Student: A tyrosine on one of the target's helices lies amid several of the nanobody's residues. What surrounds it? The target is a MerR-type helix-turn-helix domain protein from Desulfovibrionaceae.

Target sequence: MTGRTYRIGEAARLLKLEGYVLRFWETEFEQLRPLRTPKGQRLYSDADLVVLRRIRTLLHEQGMTIEGARRVLERECAESGDGKARTSAEDMLRHVESELMALQALLGRQRLKPTR

Starting nanobody: QVQLQESGGGLVQAGGSLRLSCAGSGRTFSDYPLAWFRQAPGKEREFVSSIGRDGSYSVYRDSVKGRFTIARDNAANAVYLQMNSLKPEDTAVYYCAADDDDYDEYYWGQGTQVTVSS

The predicted pose of the binder on its target:
């Protein structure tokens, strides 16, 4: 497996949510299908975090209903599947990288900042 | 670790109401989001509702939204499910669960039977 994986508690903390919200979103959004360990524990990839952050944006920042957000995600995935999926994924990854950098900066305030 | 015991199930006619209770034991009850699941005979256990640790946010499966209300009382180590406008398809064993994010696990109660007659 390439790249970092995240357990549900870690993913939830990165989004400033509790894990039960992520479990609920998995039941409501087909795009959210994390891998599982042999014991059944969720492993979120960086791509899964892109999806999670997009859902949070649609629901919490833009105030959409679950149904509205589902339609938006379905449309976005359909456009990526027909067109340049690389470009859409690059945009989502750039957004997630920006938010992850912001979260790492906040968490890093409990420790010394990296110096150049 | 946390132990859960449901009560309040029973037989009720369609259109009626029941209130389920779940008593928790242990000092860490308030550290967990709580949930209700249900399982009808021959079917898989299914999600009904969850509530966050401080009780301020809750989620519901579509088929019960507007009819069921989850609430918790951390001082009493309890979670409740108020079930209104009951339908025969709500007939199931209802389980209380504590949600452990660190291990991605649920800790289950023993269940309480709800039977809705037509």
């Amino acid at each position: 497996m390439t790249g970092r994986t995240y357990r549900i508690g870690e993913a939830a903390r990165l989004l400033k949510l509790e894990g039960y919200v992520l479990r609920f979103w998995e039941t409501e959004f087909e795009q959210l299908r994390p891998l599982r360990t042999p014991k059944g524990q969720r492993l979120y990839s960086d791509a899964d975090l892109v999806v999670l952050r997009r859902i949070r944006t649609l629901l919490h920042e833009q105030g959409m209903t679950i149904e509205g957000a589902r339609r938006v995600l379905e449309r976005e995935c359909a456009e990526s599947g027909d067109g340049k999926a690389r470009t859409s994924a690059e945009d989502m990854l750039r957004h997630v990288e920006s938010e992850l950098m912001a979260l790492q900066a906040l968490l890093g305030r409990q420790r010394l900042k990296p110096t150049r | 670790q946390v132990q859960l015991q449901e009560s309040g199930g029973g037989l009720v006619q369609a259109g009626g109401s029941l209130r389920l209770s779940c008593a928790g034991s242990g000092r860490t009850f308030s550290d967990y989001p709580l949930a209700w699941f249900r399982q009808a005979p021959g079917k898989e256990r299914e999600f009904v509702s969850s509530i966050g640790r401080d009780g301020s946010y809750s989620v519901y499966r579509d088929s019960v939204k507007g009819r069921f209300t989850i609430a918790r009382d951390n001082a009493a180590n309890a979670v409740y499910l108020q079930m209104n406008s009951l339908k025969p398809e709500d007939t199931a064993v209802y389980y209380c669960a504590a949600d452990d994010d660190d291990y991605d696990e649920y800790y289950w109660g023993q269940g309480t039977q709800v039977t809705v007659s037509s």

Tutor: That is Y20, numbering sequentially along each chain rather than by an antibody scheme. The binder's CDR1 and CDR2 cover it, and framework F47 meets nearby target F24. The acidic CDR3 faces target R13, R23 and R42. Every structure and binding change here is a prediction, with nothing measured.

Student: Each round mutates the parent, the best binder so far. What does R53N+D104T do?

Tutor: It is predicted to diminish binding greatly. In the parent, R53 forms a salt bridge with target E18, while D104 bridges to target R23 and R42 and hydrogen-bonds to R42's backbone. The variant has no reliable pose. Both replacements are neutral, so lost charge pairing is a plausible cause.

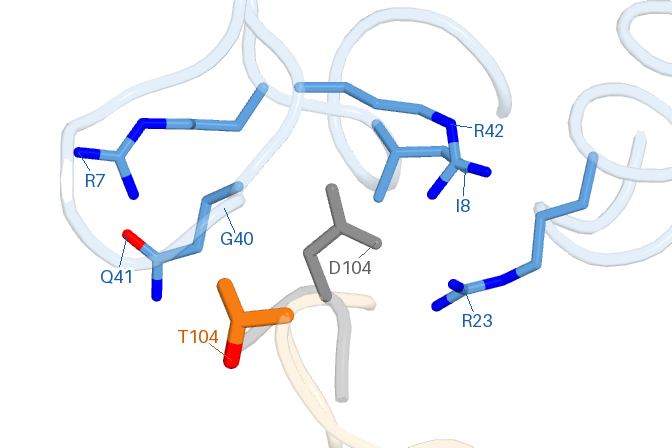
D104T near target R23, Q41 and R42, overlaid on the parent's pose, with the old side chain gray, the new orange and target residues blue. Each close-up shows one of several predicted models, with close polar atoms joined by dashes; only those that persist from model to model count as bonds in the text.

Student: And S50L+D104T?

Tutor: A far poorer predicted binder, with a shifted pose. L50 rests against target F24, whereas S50 meets Y20. T104 lies against target G40, without the aspartate's salt bridges. Binder G52 and Y57 also lose their backbone hydrogen bonds to Y20, and new contacts elsewhere apparently cannot compensate.

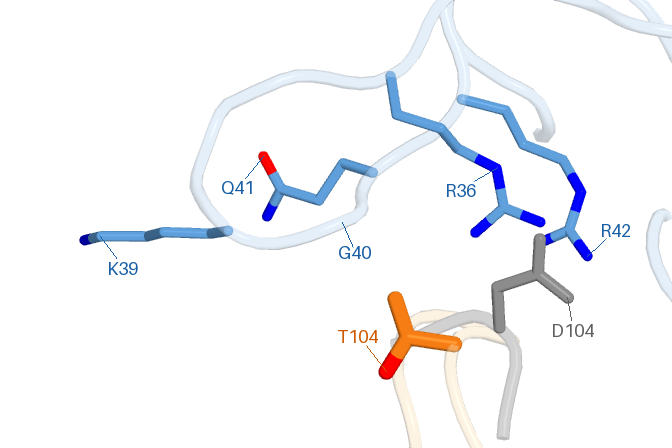
D104T near target G40, Q41 and R42, with the old binder overlaid on the new pose.

Student: What about S56I+D102E?

Tutor: Predicted binding is essentially unchanged, so the parent stays. Position 56 makes no lasting target contact either way. E102 gives up D102's salt bridge to target R13, while binder D101 settles against G19. That bridge seems dispensable.

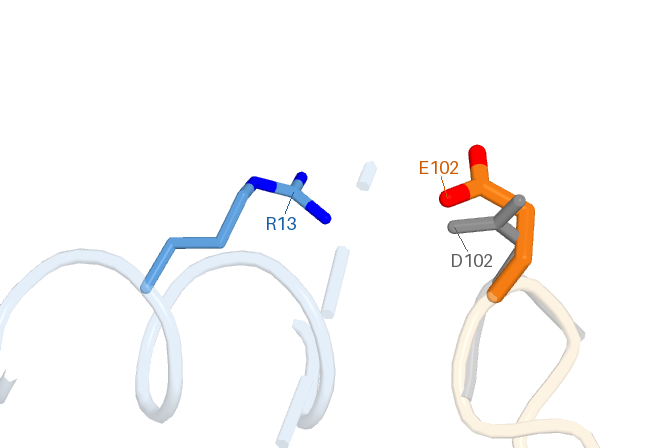
D102E beside target R13.

Student: How does S50K+D99S+D100A fare?

Tutor: Predicted binding diminishes sharply. D99 pairs with target R23 in the parent, and D100 only grazes it. The mutations remove both acids and put a long, positive lysine where a small serine meets target Y20. Either change could explain why no convincing pose emerges.

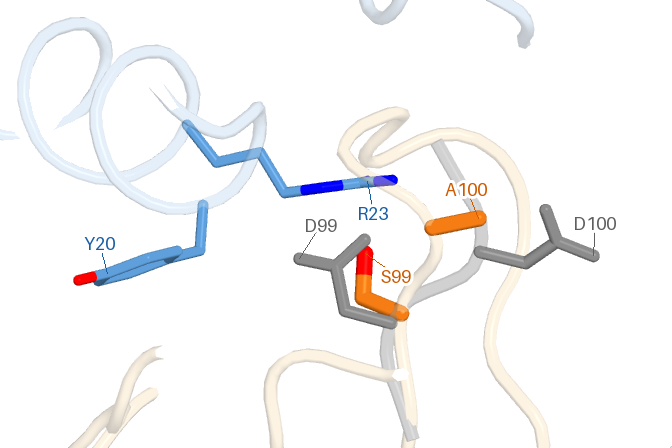
D99S+D100A near target Y20 and R23, overlaid on the parent's pose.

Student: Next is D101E+Y103E.

Tutor: This pair is predicted to boost binding, and becomes the parent. E101 retains the hydrogen bond to target G19's backbone, adds packing on G9 and G19, and gains a backbone-to-backbone bond with G9. Position 103 holds target Q41 through its own backbone, as before. The new contacts suggest glutamate's extra reach helps, though neither mutation is tested alone.

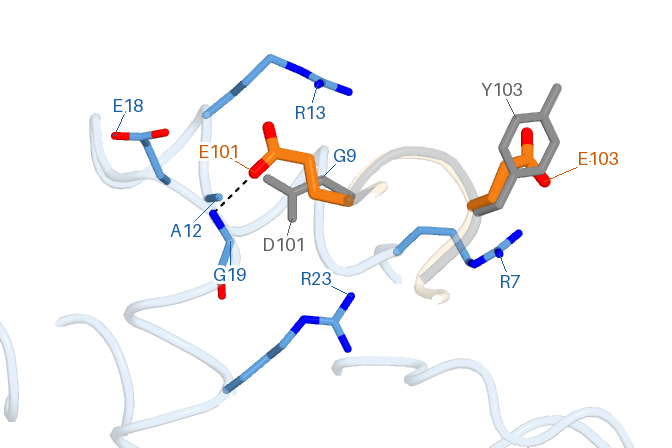
D101E+Y103E near target G9, R13 and G19.

Student: What happens with G52M+E103D?

Tutor: Binding is predicted to diminish greatly, and the pose becomes uncertain. Both parent residues bond through their backbones, G52 to target Y20 and E103 to Q41. Methionine may crowd Y20 where glycine allows a close approach, but the shortened acid could also contribute.

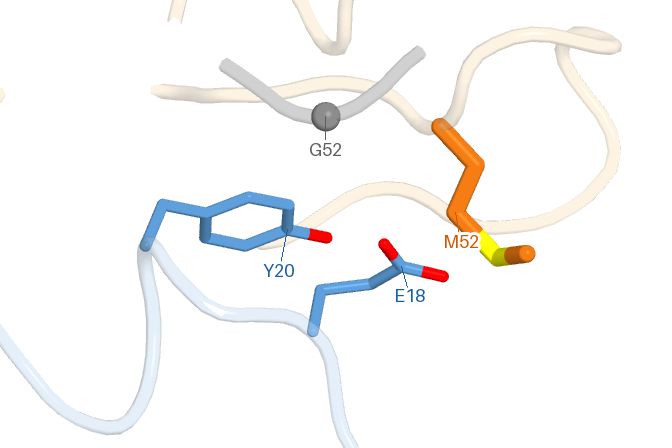
G52M beside target E18 and Y20.

Student: And Y57I+E103Q?

Tutor: That makes a poorer predicted binder. Both positions retain their backbone hydrogen bonds, but I57 lacks the tyrosine's packing against target Y20 and V21. Binder R53 also loses its backbone bond to E18, and E101 loses packing on G9 and nears the like-charged E18, though it gains a bond to Y20's backbone. The missing ring is a likely cost.

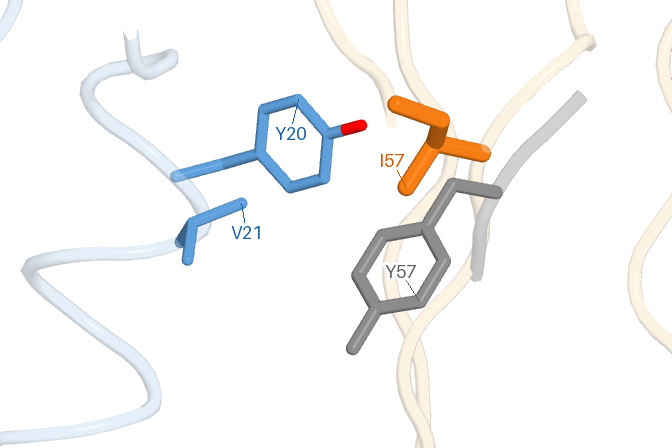
Y57I beside target Y20 and V21.

Student: How about R53H+V59F+Y106T?

Tutor: These are predicted to diminish binding severely, leaving no trustworthy pose. Histidine is a shorter, mostly neutral partner for target E18. Phenylalanine adds bulk where valine fits against target Y20 and F24, and threonine removes the ring lying on R23. Any of the three could be responsible.

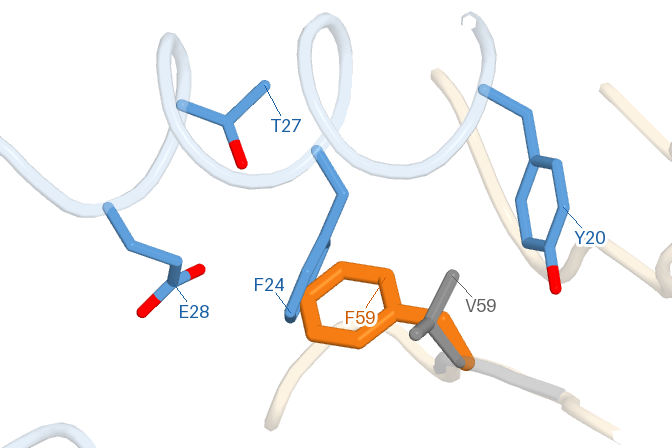
V59F near target Y20 and F24, overlaid on the parent's pose.

Student: What does D104Q+E105G give?

Tutor: A much poorer predicted binder that cannot be placed with confidence. E105 only brushes target R23, whereas D104 nestles against I8, Q41 and R42 and pairs with two arginines. Glutamine can hydrogen-bond but has no charge, making it the likelier culprit, although glycine may also loosen the loop.

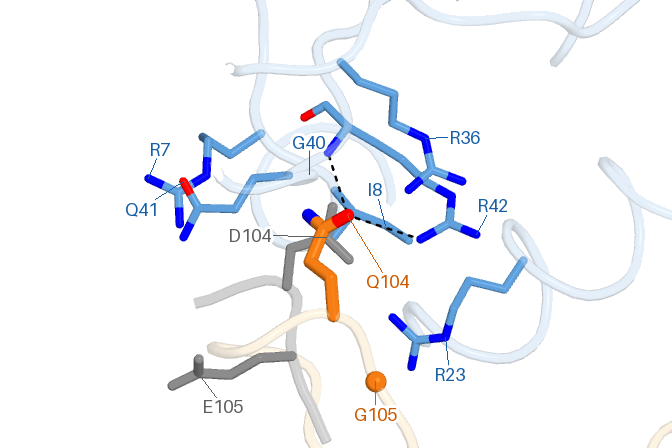
D104Q+E105G near target R23, Q41 and R42.

Student: Then S50F+G52D+Y106Q?

Tutor: Predicted binding is greatly diminished, with no dependable pose. Small S50 and G52 both adjoin target Y20, so enlarging them may obstruct it. D52 would also bring an acid toward target E18, and Q106 removes the aromatic contact with R23.

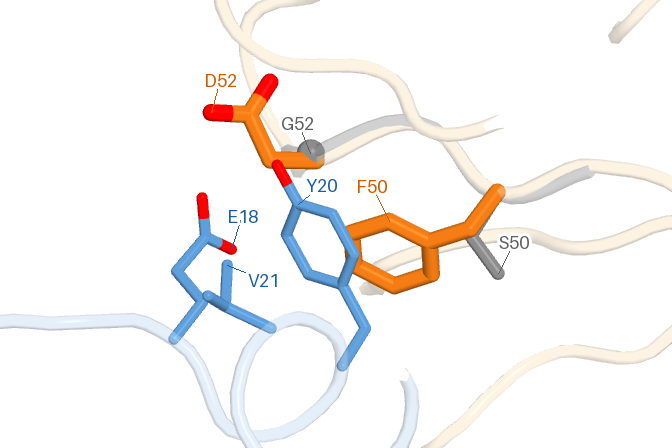
S50F+G52D near target E18, Y20 and V21, overlaid on the parent's pose.

Student: What of D99N+D100G+D104R?

Tutor: The variant is a far poorer predicted binder. Three acids disappear, including both that form salt bridges with target R23, and a positive charge arrives where D104 sits between R23 and R42. Repulsion is a reasonable guess, though the model offers no firm pose to inspect.

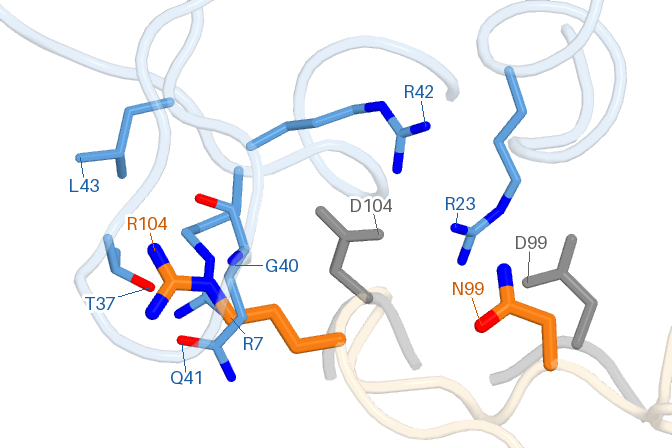
D104R+D99N near target R23 and R42, overlaid on the parent's pose.

Student: And D100W+Y106E?

Tutor: They are predicted to diminish binding heavily, and the pose is unresolved. Glutamate might seem a good partner for target R23, but it replaces a ring that already lies against that arginine. Bulky tryptophan, where D100 hardly reaches R23, may disturb CDR3 as well.

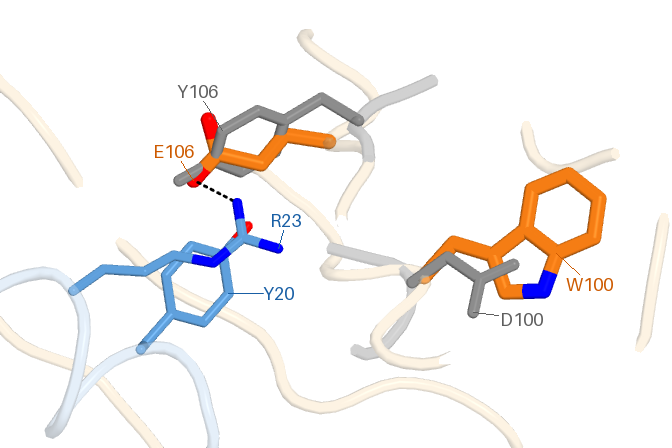
Y106E+D100W near target Y20 and R23.

Student: How does V59S+D104Q turn out?

Tutor: It is a much poorer predicted binder, lacking a credible pose. Serine offers little nonpolar surface where valine meets target Y20 and F24, and glutamine cannot supply D104's salt bridges. D104Q now fares badly with two different partners, which strengthens the suspicion against it.

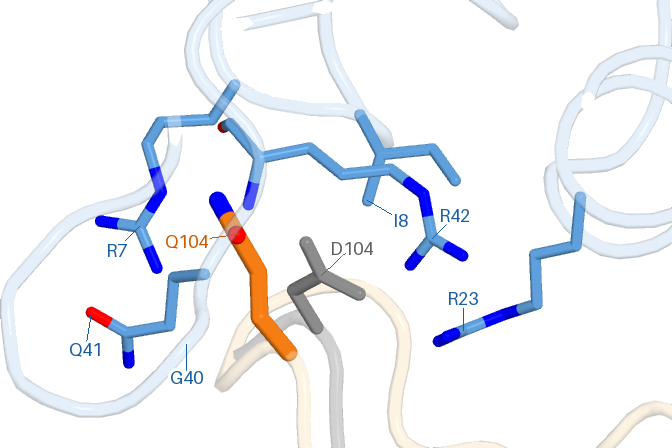
D104Q near target R23, Q41 and R42, overlaid on the parent's pose.

Student: What about Y57L+D104W?

Tutor: Expect greatly diminished binding. Leucine replaces the ring covering target Y20 and V21, and tryptophan puts a large, uncharged group in the aspartate's place beside R23 and R42. With no reliable pose, the two effects stay entangled.

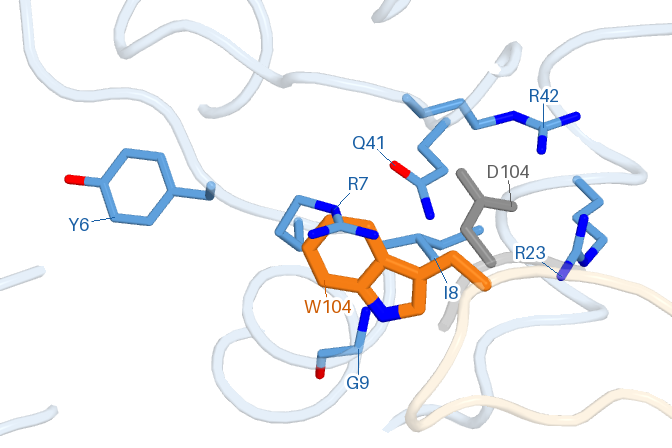
D104W near target I8, R23 and R42, overlaid on the parent's pose.

Student: And V59P+E101I+E103Q?

Tutor: This is a better predicted binder and the new parent. P59 keeps contact with target F24 but leaves Y20. I101 rests on target G19, giving up glutamate's hydrogen bonds and its G9 contact, while Q103 retains the backbone bond to Q41. Binder S50 loses its Y20 packing, R53 loses its backbone bond to E18, and D62 nears the like-charged E28.

Student: Why would that help?

Tutor: The contacts don't explain it. Proline might stiffen CDR2, and isoleucine is cheaper to bury than an acid, but these are conjectures. E103Q also appears in a poorer variant, so it earns no separate credit.

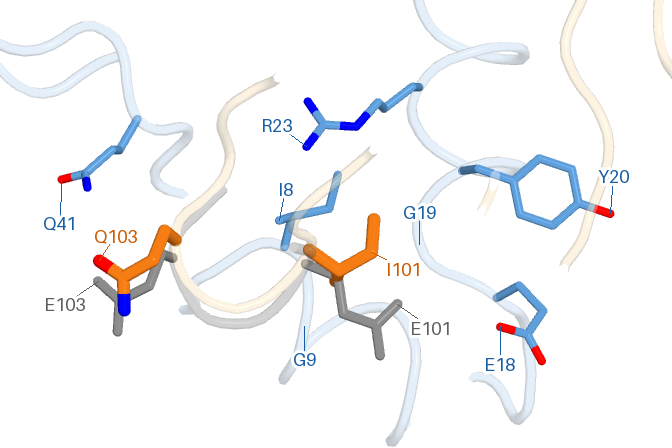
E101I+E103Q near target G9, G19 and Q41.

Student: What does R53F+P59N do?

Tutor: It is predicted to diminish binding greatly. F53 scarcely reaches target E18, so the salt bridge is gone. N59 still meets target F24, though with a polar side chain, and binder Y57 loses its backbone bond to Y20. CDR2's hold seems to loosen in more than one place.

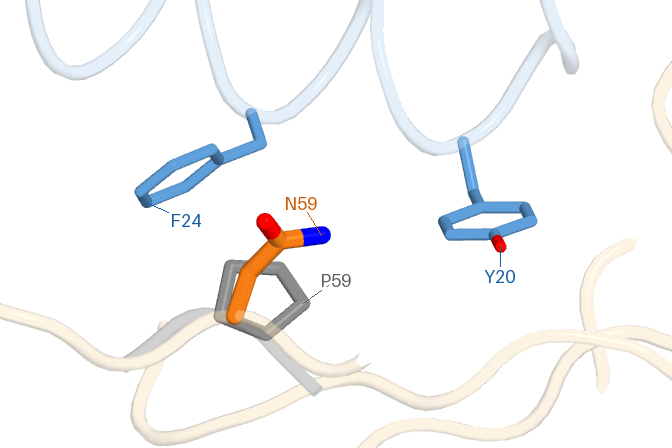
P59N beside target Y20 and F24.

Student: How about G52W+I101F?

Tutor: A far poorer predicted binder, with no settled pose. In the parent, G52 bonds to target Y20 and I101 lies against G19. Large rings at both positions may prevent those close approaches.

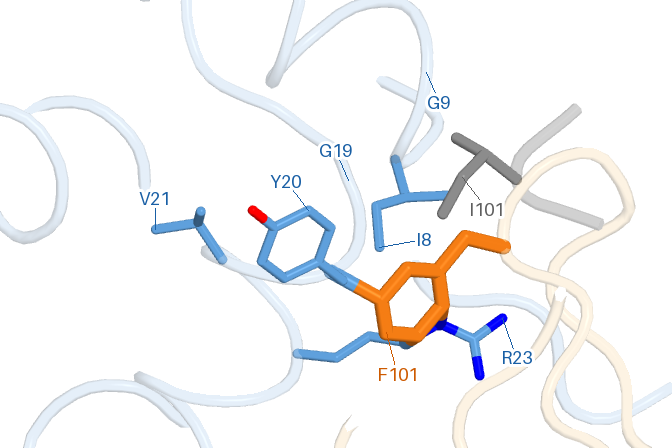
I101F near target G9, G19 and Y20.

Student: And G52E+I101Y+Y106Q?

Tutor: Predicted binding diminishes steeply, and the placement is uncertain. The glycine beside target Y20 gains a charged side chain, a ring replaces isoleucine at G19, and R23 loses its tyrosine partner. Crowding and lost packing are both plausible.

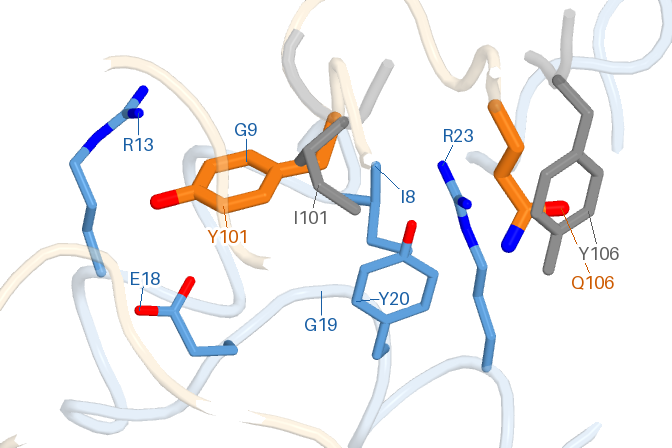
I101Y+Y106Q near target G19, Y20 and R23.

Student: What happens with Y57A+I101L+D104E?

Tutor: The combination is a much poorer predicted binder. A57 keeps its backbone bond but loses the packing on target Y20 and V21. L101 touches G19 and R23. E104 still pairs with target R42, but swaps R23 for R7. Binder R53 loses its E18 bridge and Q103 its Q41 bond, despite gains such as a bridge from binder R61 to E28. Preserving the charge at 104 is not enough in this company.

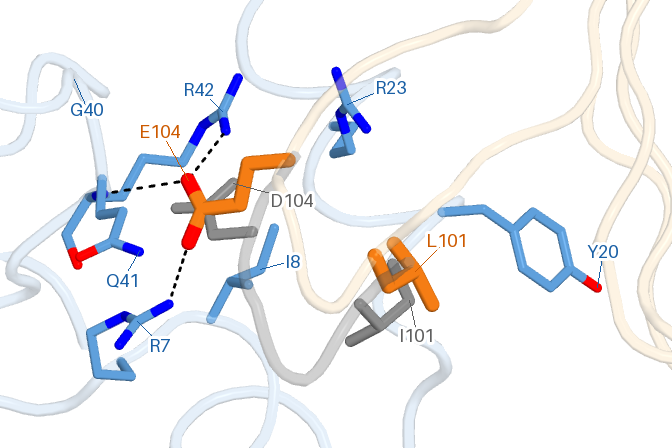
D104E+I101L near target R7, R23 and R42.

Student: Which design comes out best overall?

Tutor: The one carrying V59P+D101I+Y103Q relative to the start. It is a far better predicted binder than the original, with a confidently modelled interface.

Final nanobody: QVQLQESGGGLVQAGGSLRLSCAGSGRTFSDYPLAWFRQAPGKEREFVSSIGRDGSYSPYRDSVKGRFTIARDNAANAVYLQMNSLKPEDTAVYYCAADDIDQDEYYWGQGTQVTVSS

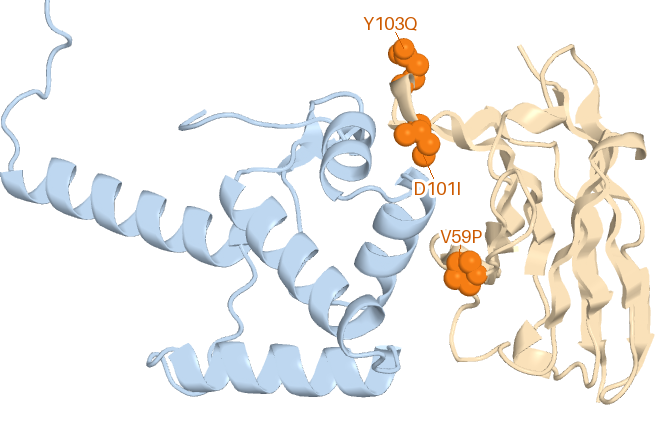
The final complex, with the target pale blue, the binder pale orange and side chains that differ from the start as orange spheres.

Student: So what does this target want from a binder?

Tutor: Around target Y20, the predictions favor glycine at binder position 52, a small residue at 50 and tyrosine at 57, which also covers V21. Binder P33 completes that patch, while F47 and a compact, nonpolar residue at 59 meet F24. Target E18 is best served by binder R53.

On the basic side, they favor D104 between target R23 and R42, with D99 and Y106 also engaging R23. Every variant replacing D104 fares far worse, even with glutamate. There is more freedom at 103, which bonds through its backbone, and at 101, where glutamate and isoleucine each appear in an improved design.

Since mutations always come in groups, these preferences are inferences. The predictions argue against bulk at 50 and 52, large rings at 101, removing the tyrosines at 57 and 106, and neutralizing or reversing the charges at 53, 99 and 104.